Mutating a minibinder against the bacterial toxin RelE4

The starting design is a 91-residue minibinder that lies against the bacterial toxin RelE4, using its N-terminal end, a long acidic loop and its third helix.

Starting design: PPFFRQFRRFLRRLLREARRGRHNLRAVDELRRRLIILAYALGGAEEDEDEDDDDDDDDDDDEVLDDELQELFEEFRRLVIELAAIFDEPA

Target: MSGRSLRWTRRAVRRLDQIGFHIAKDDPQAAARLVARILSAVDRLGSHPAMGRVGRIKGTREYVFADIPYIVAYRVKSETVDIITVLHSAQRWPLKLD

The two are predicted to dock like this:
């Protein structure tokens, strides 16, 4: 089992912060659970980078959660998996992700 | 970062209310302390501010966090996952 180091971008952390904030205004415990669920799934991408599908932006992959409306965009490199951003599946897709 | 700051305030309130017998005060307080450090490191030194004072320097958004920030974020990840599991347990 070969694993890659997991690296977060500033964009990805800021998006996670924004996603958590929208929920935390009404239910901070639910926000913590959502954030934890995303982080737990992302941890697995280092060992299983093919879990996601080929992404819409060239050179990226997308992990689509089955039980929450979020998508993690990431890039697989030789020694790392870089977490690029987290998207809400109902939001407009960013056209300047690359 | 608004979630980190708002969640820190929530954790502080939870600590004040949890004097009534909640058993996870240590994990809550530790997460609160980590959130202070992480929010400072990610938001820069000034803390809050003008929305449009320098909006053109977002090229850092595509850069991975440096090693120190990655470690801080990893600790946040572990603590928030632990806390969320506690919230889900009946008891």
């Amino acid at each position: 089992m070969s694993g890659r180091s997991l690296r977060w971008t500033r964009r990805a952390v800021r998006r996670l912060d924004q996603i958590g904030f929208h929920i935390a205004k009404d239910d901070p415990q639910a926000a913590a659970r959502l954030v934890a669920r995303i982080l737990s799934a992302v941890d697995r991408l280092g060992s299983h980078p093919a879990m996601g599908r080929v992404g819409r932006i060239k050179g990226t992959r997308e992990y689509v959660f089955a039980d929450i409306p979020y998508i993690v965009a990431y890039r697989v490199k030789s020694e790392t998996v870089d977490i690029i951003t987290v998207l809400h599946s109902a939001q407009r897709w960013p056209l300047k992700l690359d | 970062p608004p979630f980190f700051r708002q969640f820190r305030r929530f954790l502080r309130r939870l600590l004040r209310e949890a004097r009534r017998g909640r058993h996870n005060l240590r994990a809550v307080d530790e997460l609160r302390r980590r959130l202070i450090i992480l929010a400072y490191a990610l938001g820069g030194a000034e803390e809050d501010e003008d929305e449009d004072d320098d909006d053109d320097d977002d090229d850092d958004d595509d850069e991975v966090l440096d090693d120190e920030l990655q470690e801080l974020f990893e600790e946040f990840r572990r603590l928030v996952i632990e806390l969320a599991a506690i919230f889900d347990e009946p008891a």

Near the binder's N-terminus, F3 rests on target D17, G20, F21, A24 and V35, while F7 and F10 of helix 1 lie by target P28. In the acidic loop, binder D61, E63 and L65 pair their backbones with target R11, R10 and W8. Along helix 3, binder F73 touches target W8, V13 and L39, and binder D67, R77 and D88 form salt bridges with target R7, D43 and R33, respectively.

All structures and changes in binding described here are computational predictions, unconfirmed by measurement. Each step mutates the incumbent, the best design so far, and is compared with it. Mutations are always in the binder, and target residues are marked as such.

Step 1. What does L65->F/F87->R do, in the acidic loop and helix 3?

Result: Predicted binding is weaker, and the starting design remains the incumbent. L65 packed on target W8 and R10, and F87 on target Q29 and A32. The variant has no reliable pose. A rigid ring may fit poorly at 65, or a positive charge may be unwelcome near target R33, but the two effects cannot be separated.

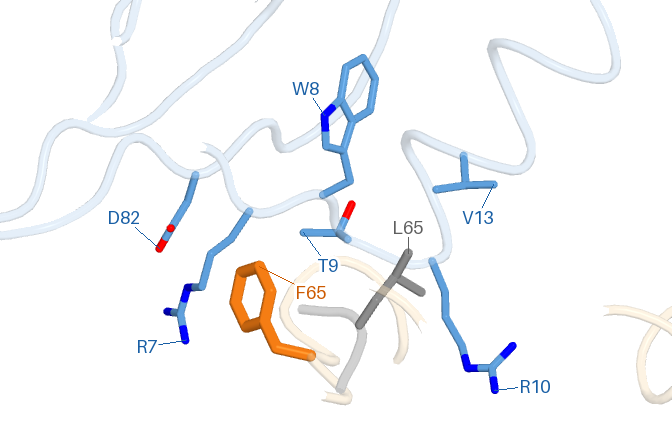
L65->F is shown with target R7, W8, T9, R10, V13 and D82, with the old side chain gray, the new one orange and target residues blue. Here and below, any dashes link polar atoms that lie close in one sampled model; a bond that most other predictions lack is treated as absent in the text.

Step 2. How does F7->R/F73->H fare, in helices 1 and 3?

Result: Predicted affinity rises sharply, and both mutations enter the incumbent. F7 lay on target P28 and A32, whereas R7 forms a salt bridge with target D17. H73 keeps the packing on target W8 and V13, leaves target L39 and adds a hydrogen bond to target W8. The pose shifts: binder F3 moves to target R10 and V13, and binder F10 takes over much of its former patch. Better polar pairing and this rearrangement plausibly help, though neither mutation can claim the gain alone.

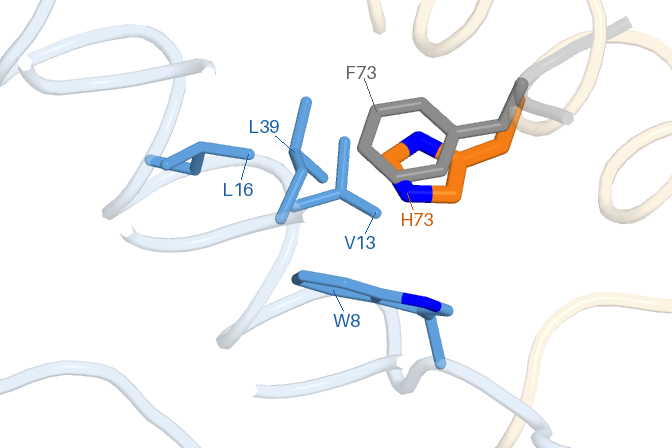
F73->H is shown with target W8, V13, L16 and L39.

Step 3. What follows from E17->Q/R77->E, in helices 1 and 3?

Result: Predicted affinity is about the same, so the incumbent stays. Q17 packs on target P28 as the glutamate did. E77 still touches target L39, but trades a salt bridge with target D43 for a like charge beside it. That bridge appears dispensable, unless Q17 offsets its loss.

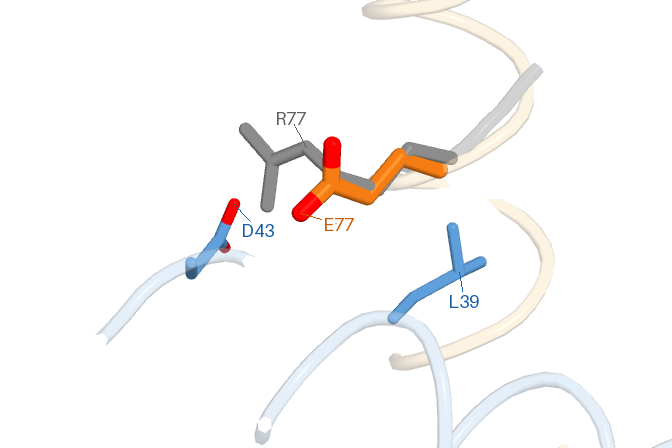
R77->E is shown with target L39 and D43.

Step 4. What about L65->R/F76->R, in the acidic loop and helix 3?

Result: The variant underperforms badly in silico and is dropped. L65 packed on target W8, T9 and R10, and F76 on target V35. No dependable pose remains. Both mutations put charge where hydrophobic side chains sat, and either could be responsible.

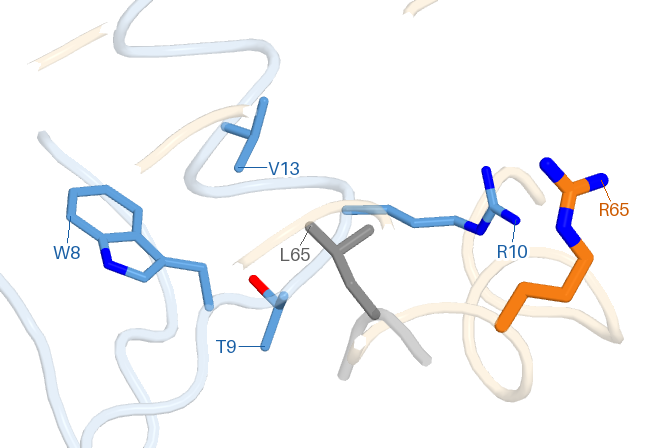
L65->R, superposed on the incumbent's pose, is shown with target W8, T9, R10 and V13.

Step 5. What happens with L14->W in helix 1?

Result: Predicted binding is much weaker, and L14 stays. The leucine packed on target P28 and A32. Tryptophan keeps both, reaches target A31 and hydrogen-bonds to the backbone of target P28. However, binder F10 loses target A24 and A31, and binder R9 loses target F21. The larger ring seems to gain contacts by displacing its neighbors.

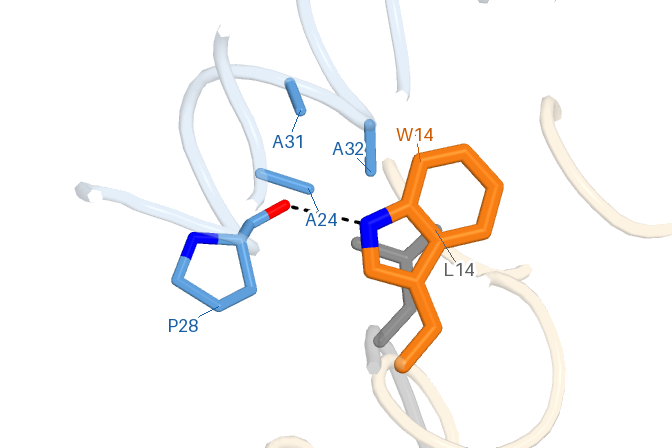
L14->W is shown with target A24, P28, A31 and A32.

Step 6. How does D61->E compare, in the acidic loop?

Result: Predicted affinity holds steady, and the incumbent keeps D61. In the incumbent's model, the aspartate only grazes target T9, R10 and R11. The longer glutamate forms salt bridges with target R11 and R14 and a backbone hydrogen bond with target R11. These bring no clear gain, perhaps because exposed charges on a flexible loop are already well satisfied by water.

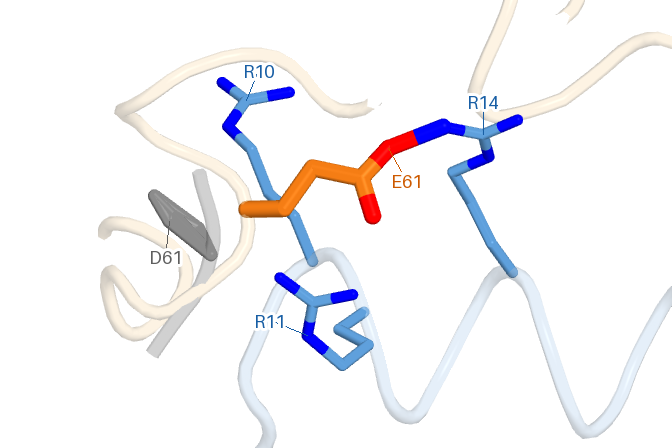
D61->E is shown with target R10, R11 and R14.

Step 7. What does R77->Y do in helix 3?

Result: Predicted affinity falls, so R77 is retained. Arginine packed on target L39 and paired with target D43. Tyrosine instead packs on target W8, L16 and L39 and hydrogen-bonds to target D17, while binder H73 loses its hydrogen bond and packing with target W8. Since step 3 tolerated losing the salt bridge, displacement of H73 is the likelier cause.

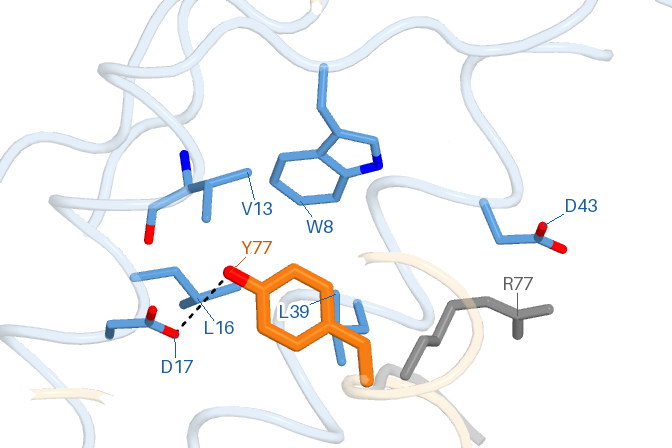
R77->Y is shown with target W8, V13, L16, D17, L39 and D43.

Step 8. What comes of R7->I/F10->Y, both in helix 1?

Result: Predicted binding is far weaker, and neither mutation is kept. Binder R7 paired with target D17, but I7 makes no lasting contact. F10 covered target G20, F21, A24, A31 and V35, whereas Y10 touches only target P28. The pose shifts, with binder F3 returning toward its starting site. The lost charge, the added hydroxyl or both may undo the arrangement from step 2.

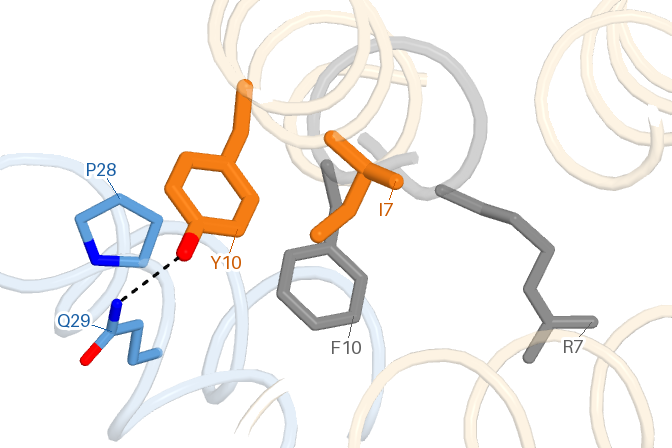
R7->I/F10->Y is shown with target P28 and Q29, with the incumbent superposed on the variant's pose.

Step 9. How does F10->Y/F76->M fare, in helices 1 and 3?

Result: This pair strongly underperforms the incumbent in silico and is set aside. F10 and F76 both packed on target V35, and the variant cannot be placed with confidence. Tyrosine's hydroxyl may suit that largely nonpolar patch poorly, but Y10 again comes with another mutation, so its share is uncertain.

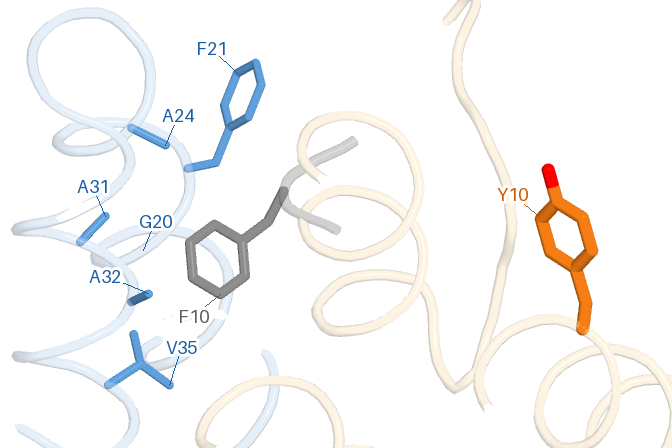
F10->Y, superposed on the incumbent's pose, is shown with target G20, F21, A24, A31, A32 and V35.

Step 10. What is the effect of E17->G in helix 1?

Result: Predicted binding is essentially unchanged, and the incumbent stands. The glutamate packed on target P28, while glycine only brushes target P28 and Q29. Together with step 3, this suggests that the side chain here contributes little.

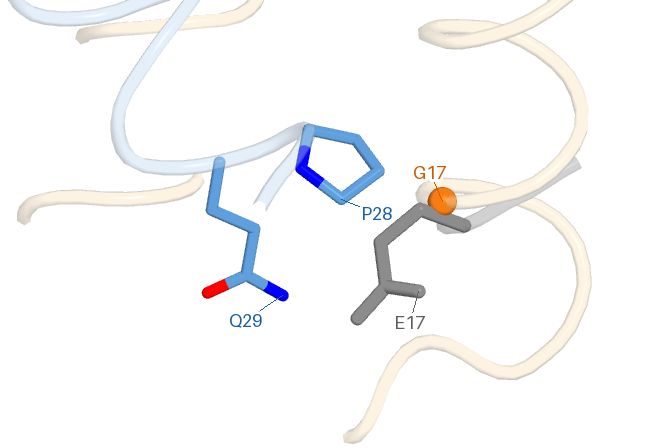
E17->G is shown with target P28 and Q29.

Step 11. What about L65->E in the acidic loop?

Result: Predicted affinity falls steeply, and L65 stays. The leucine combined backbone pairing to target W8 with packing on target W8, T9 and R10. With glutamate, no trustworthy pose emerges. Although target arginines lie nearby, this position seems to need hydrophobic packing, and steps 1 and 4 are consistent with a preference for leucine's shape and character.

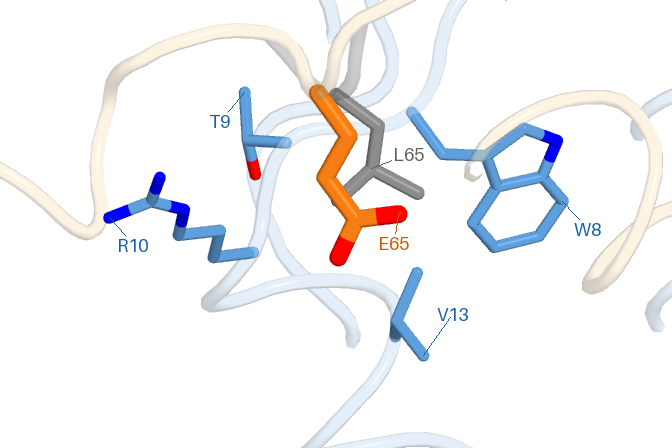
L65->E is shown with target W8, T9, R10 and V13.

Step 12. What happens with H73->Y in helix 3?

Result: Predicted binding is much weaker, so H73 remains. Histidine hydrogen-bonded to target W8 and packed on target W8 and V13. The tyrosine variant has no reliable pose. Tyrosine can also hydrogen-bond, but its greater length probably puts the polar group in the wrong place.

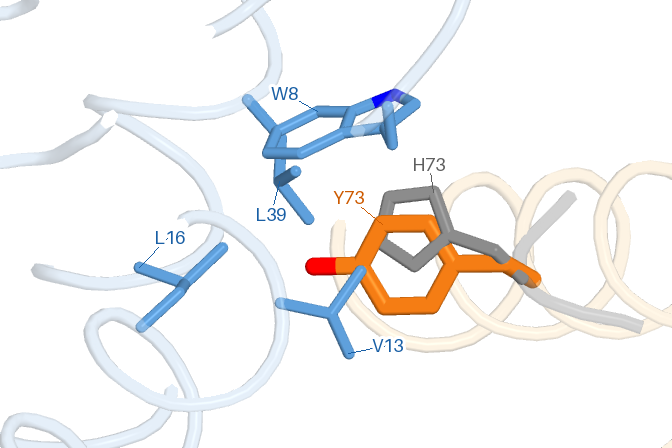
H73->Y is shown with target W8, V13, L16 and L39.

Step 13. How does H73->M compare at the same position?

Result: The variant falls far below the incumbent in silico and is discarded. Its pose is too uncertain to read contacts from. Methionine is flexible but a poor substitute for histidine's hydrogen bond to target W8. A compact polar ring appears to suit this site best, although phenylalanine did support a pose in the starting design.

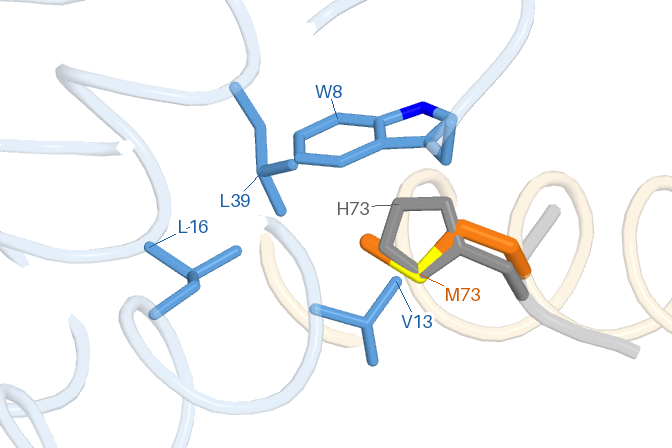
H73->M is shown with target W8, V13, L16 and L39.

Step 14. What does F10->E do in helix 1?

Result: Predicted affinity drops sharply, and F10 is retained. The ring covered target G20, F21, A24, A31 and V35, and without it no convincing pose is found. Glutamate would remove that packing and bring charge onto a nonpolar surface. This single mutation supports F10 as an anchor.

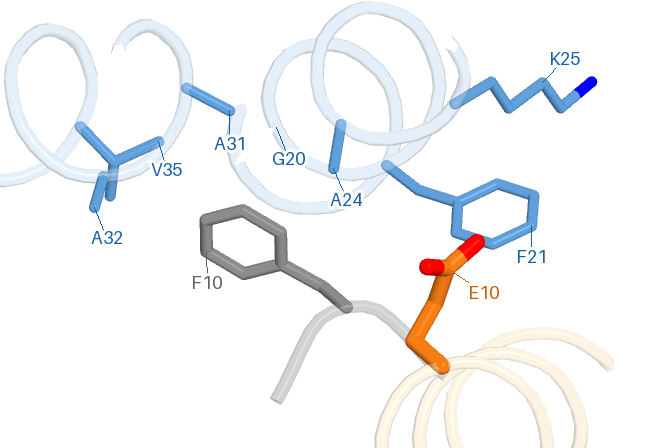
F10->E, superposed on the incumbent's pose, is shown with target G20, F21, A24, K25, A31, A32 and V35.

Step 15. What follows from F4->L/R13->W, in the N-terminal loop and helix 1?

Result: Predicted binding is weaker, leaving the incumbent in place. F4 packed on target V13, but L4 has no consistent contact. W13 keeps the arginine's packing on target A24 and K25 and adds target F21. Lost packing at 4 may outweigh that addition, or the tryptophan may itself be costly.

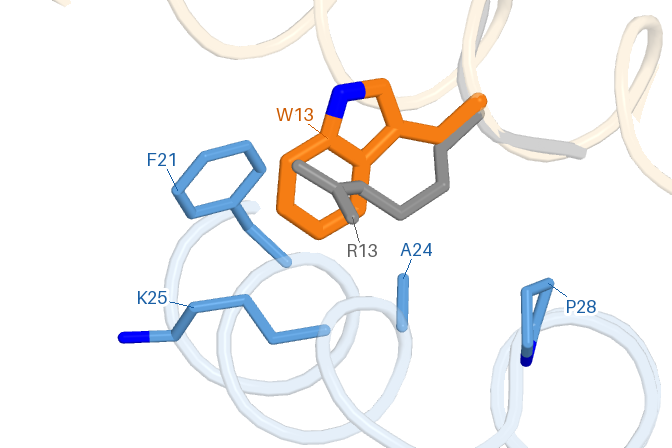
R13->W is shown with target F21, A24, K25 and P28.

Step 16. What is the effect of D57->W in the acidic loop?

Result: The variant performs about as well in silico, and D57 stays. Aspartate skims target R14, and tryptophan skims target R11. Neither engages the target closely, which probably explains the tolerance for so different a side chain.

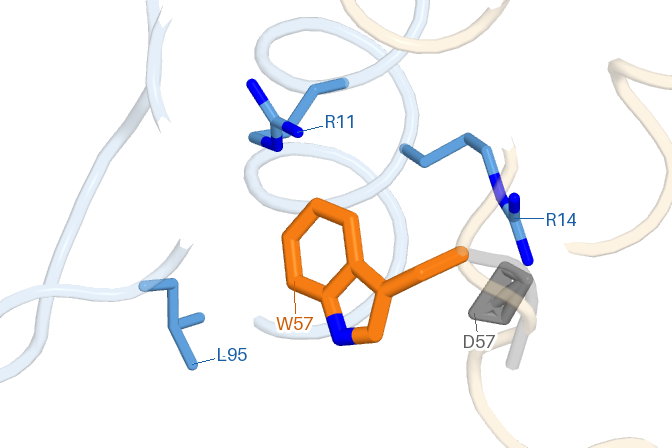
D57->W is shown with target R11, R14 and L95.

Step 17. How does F3->L fare in the N-terminal loop?

Result: Predicted affinity rises, and L3 joins the incumbent. Phenylalanine packed on target R10 and V13. Leucine keeps both and adds target R14, perhaps because its smaller, branched side chain fits better along the arginines' nonpolar stems. The salt bridge between binder R77 and target D43 disappears, again suggesting it is dispensable.

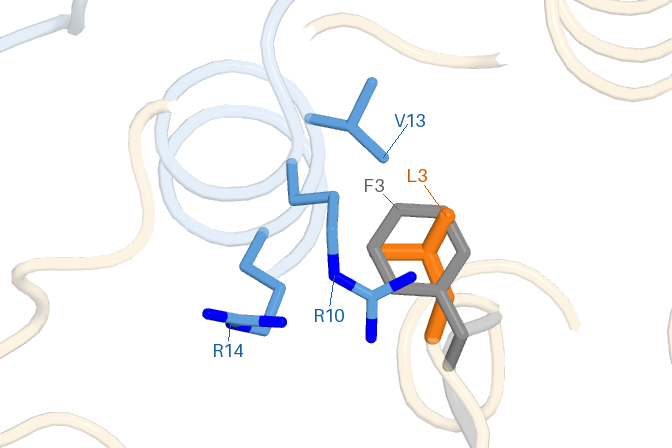
F3->L is shown with target R10, V13 and R14.

Step 18. What happens with H23->F, in the loop after helix 1?

Result: Predicted binding is far weaker, and H23 is kept. Neither side chain makes sustained contact with the target, so local contacts do not explain the result. Binder Q6, R13 and E17 lose interactions with target D17, F21 and Q29, respectively, which may point to an indirect effect on helix 1.

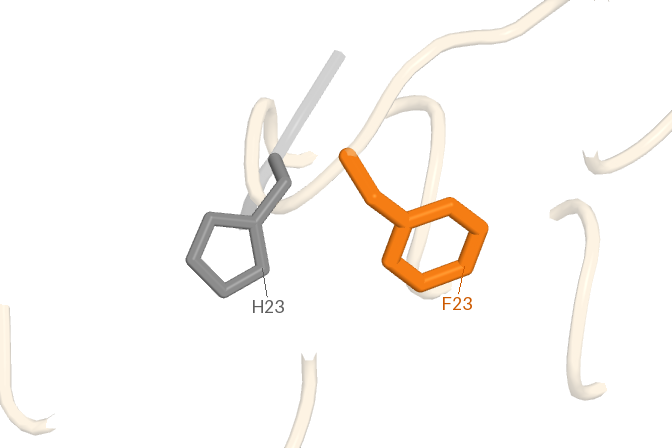
H23->F is shown with the incumbent superposed on the variant's pose and no target residue near enough to draw.

The best design overall carries F3->L/F7->R/F73->H. It outperforms the starting design in silico by a wide margin, and its interface is predicted with confidence.

Final design: PPLFRQRRRFLRRLLREARRGRHNLRAVDELRRRLIILAYALGGAEEDEDEDDDDDDDDDDDEVLDDELQELHEEFRRLVIELAAIFDEPA

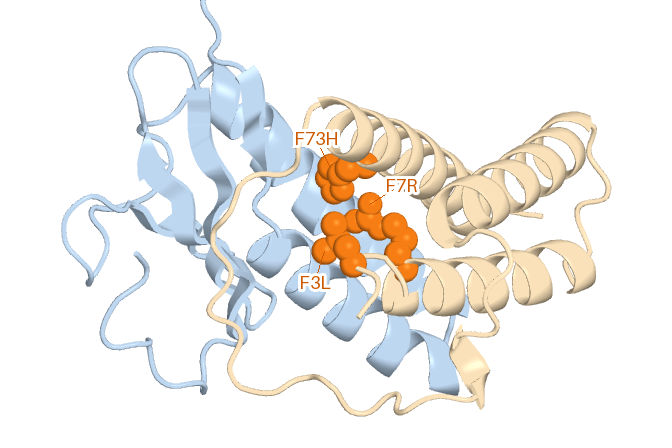
The final complex is shown with the target pale blue, the binder pale orange and the side chains that differ from the start as orange spheres.

For RelE4, the predictions favor hydrophobic anchors of the right size alongside well-placed polar groups. The clearest needs are phenylalanine at binder 10, on the patch around target F21, A24 and V35; leucine at 65, with its backbone paired to target W8; and histidine at 73, hydrogen-bonded to that same tryptophan. Leucine is preferred at 3, against target R10, V13 and R14, and at 14, against target P28 and A32. Arginine at 7, facing target D17, and phenylalanine at 4, 76 and 87 look worth keeping, though they were only changed in pairs.

Binder positions 17, 57 and 61 tolerate the changes tried, and the salt bridge to target D43 seems optional. The predictions argue against charge at 10 or 65, tyrosine or methionine at 73, phenylalanine at 23, and bulky rings at 14 or 77, which appear to win new contacts at the expense of the anchors.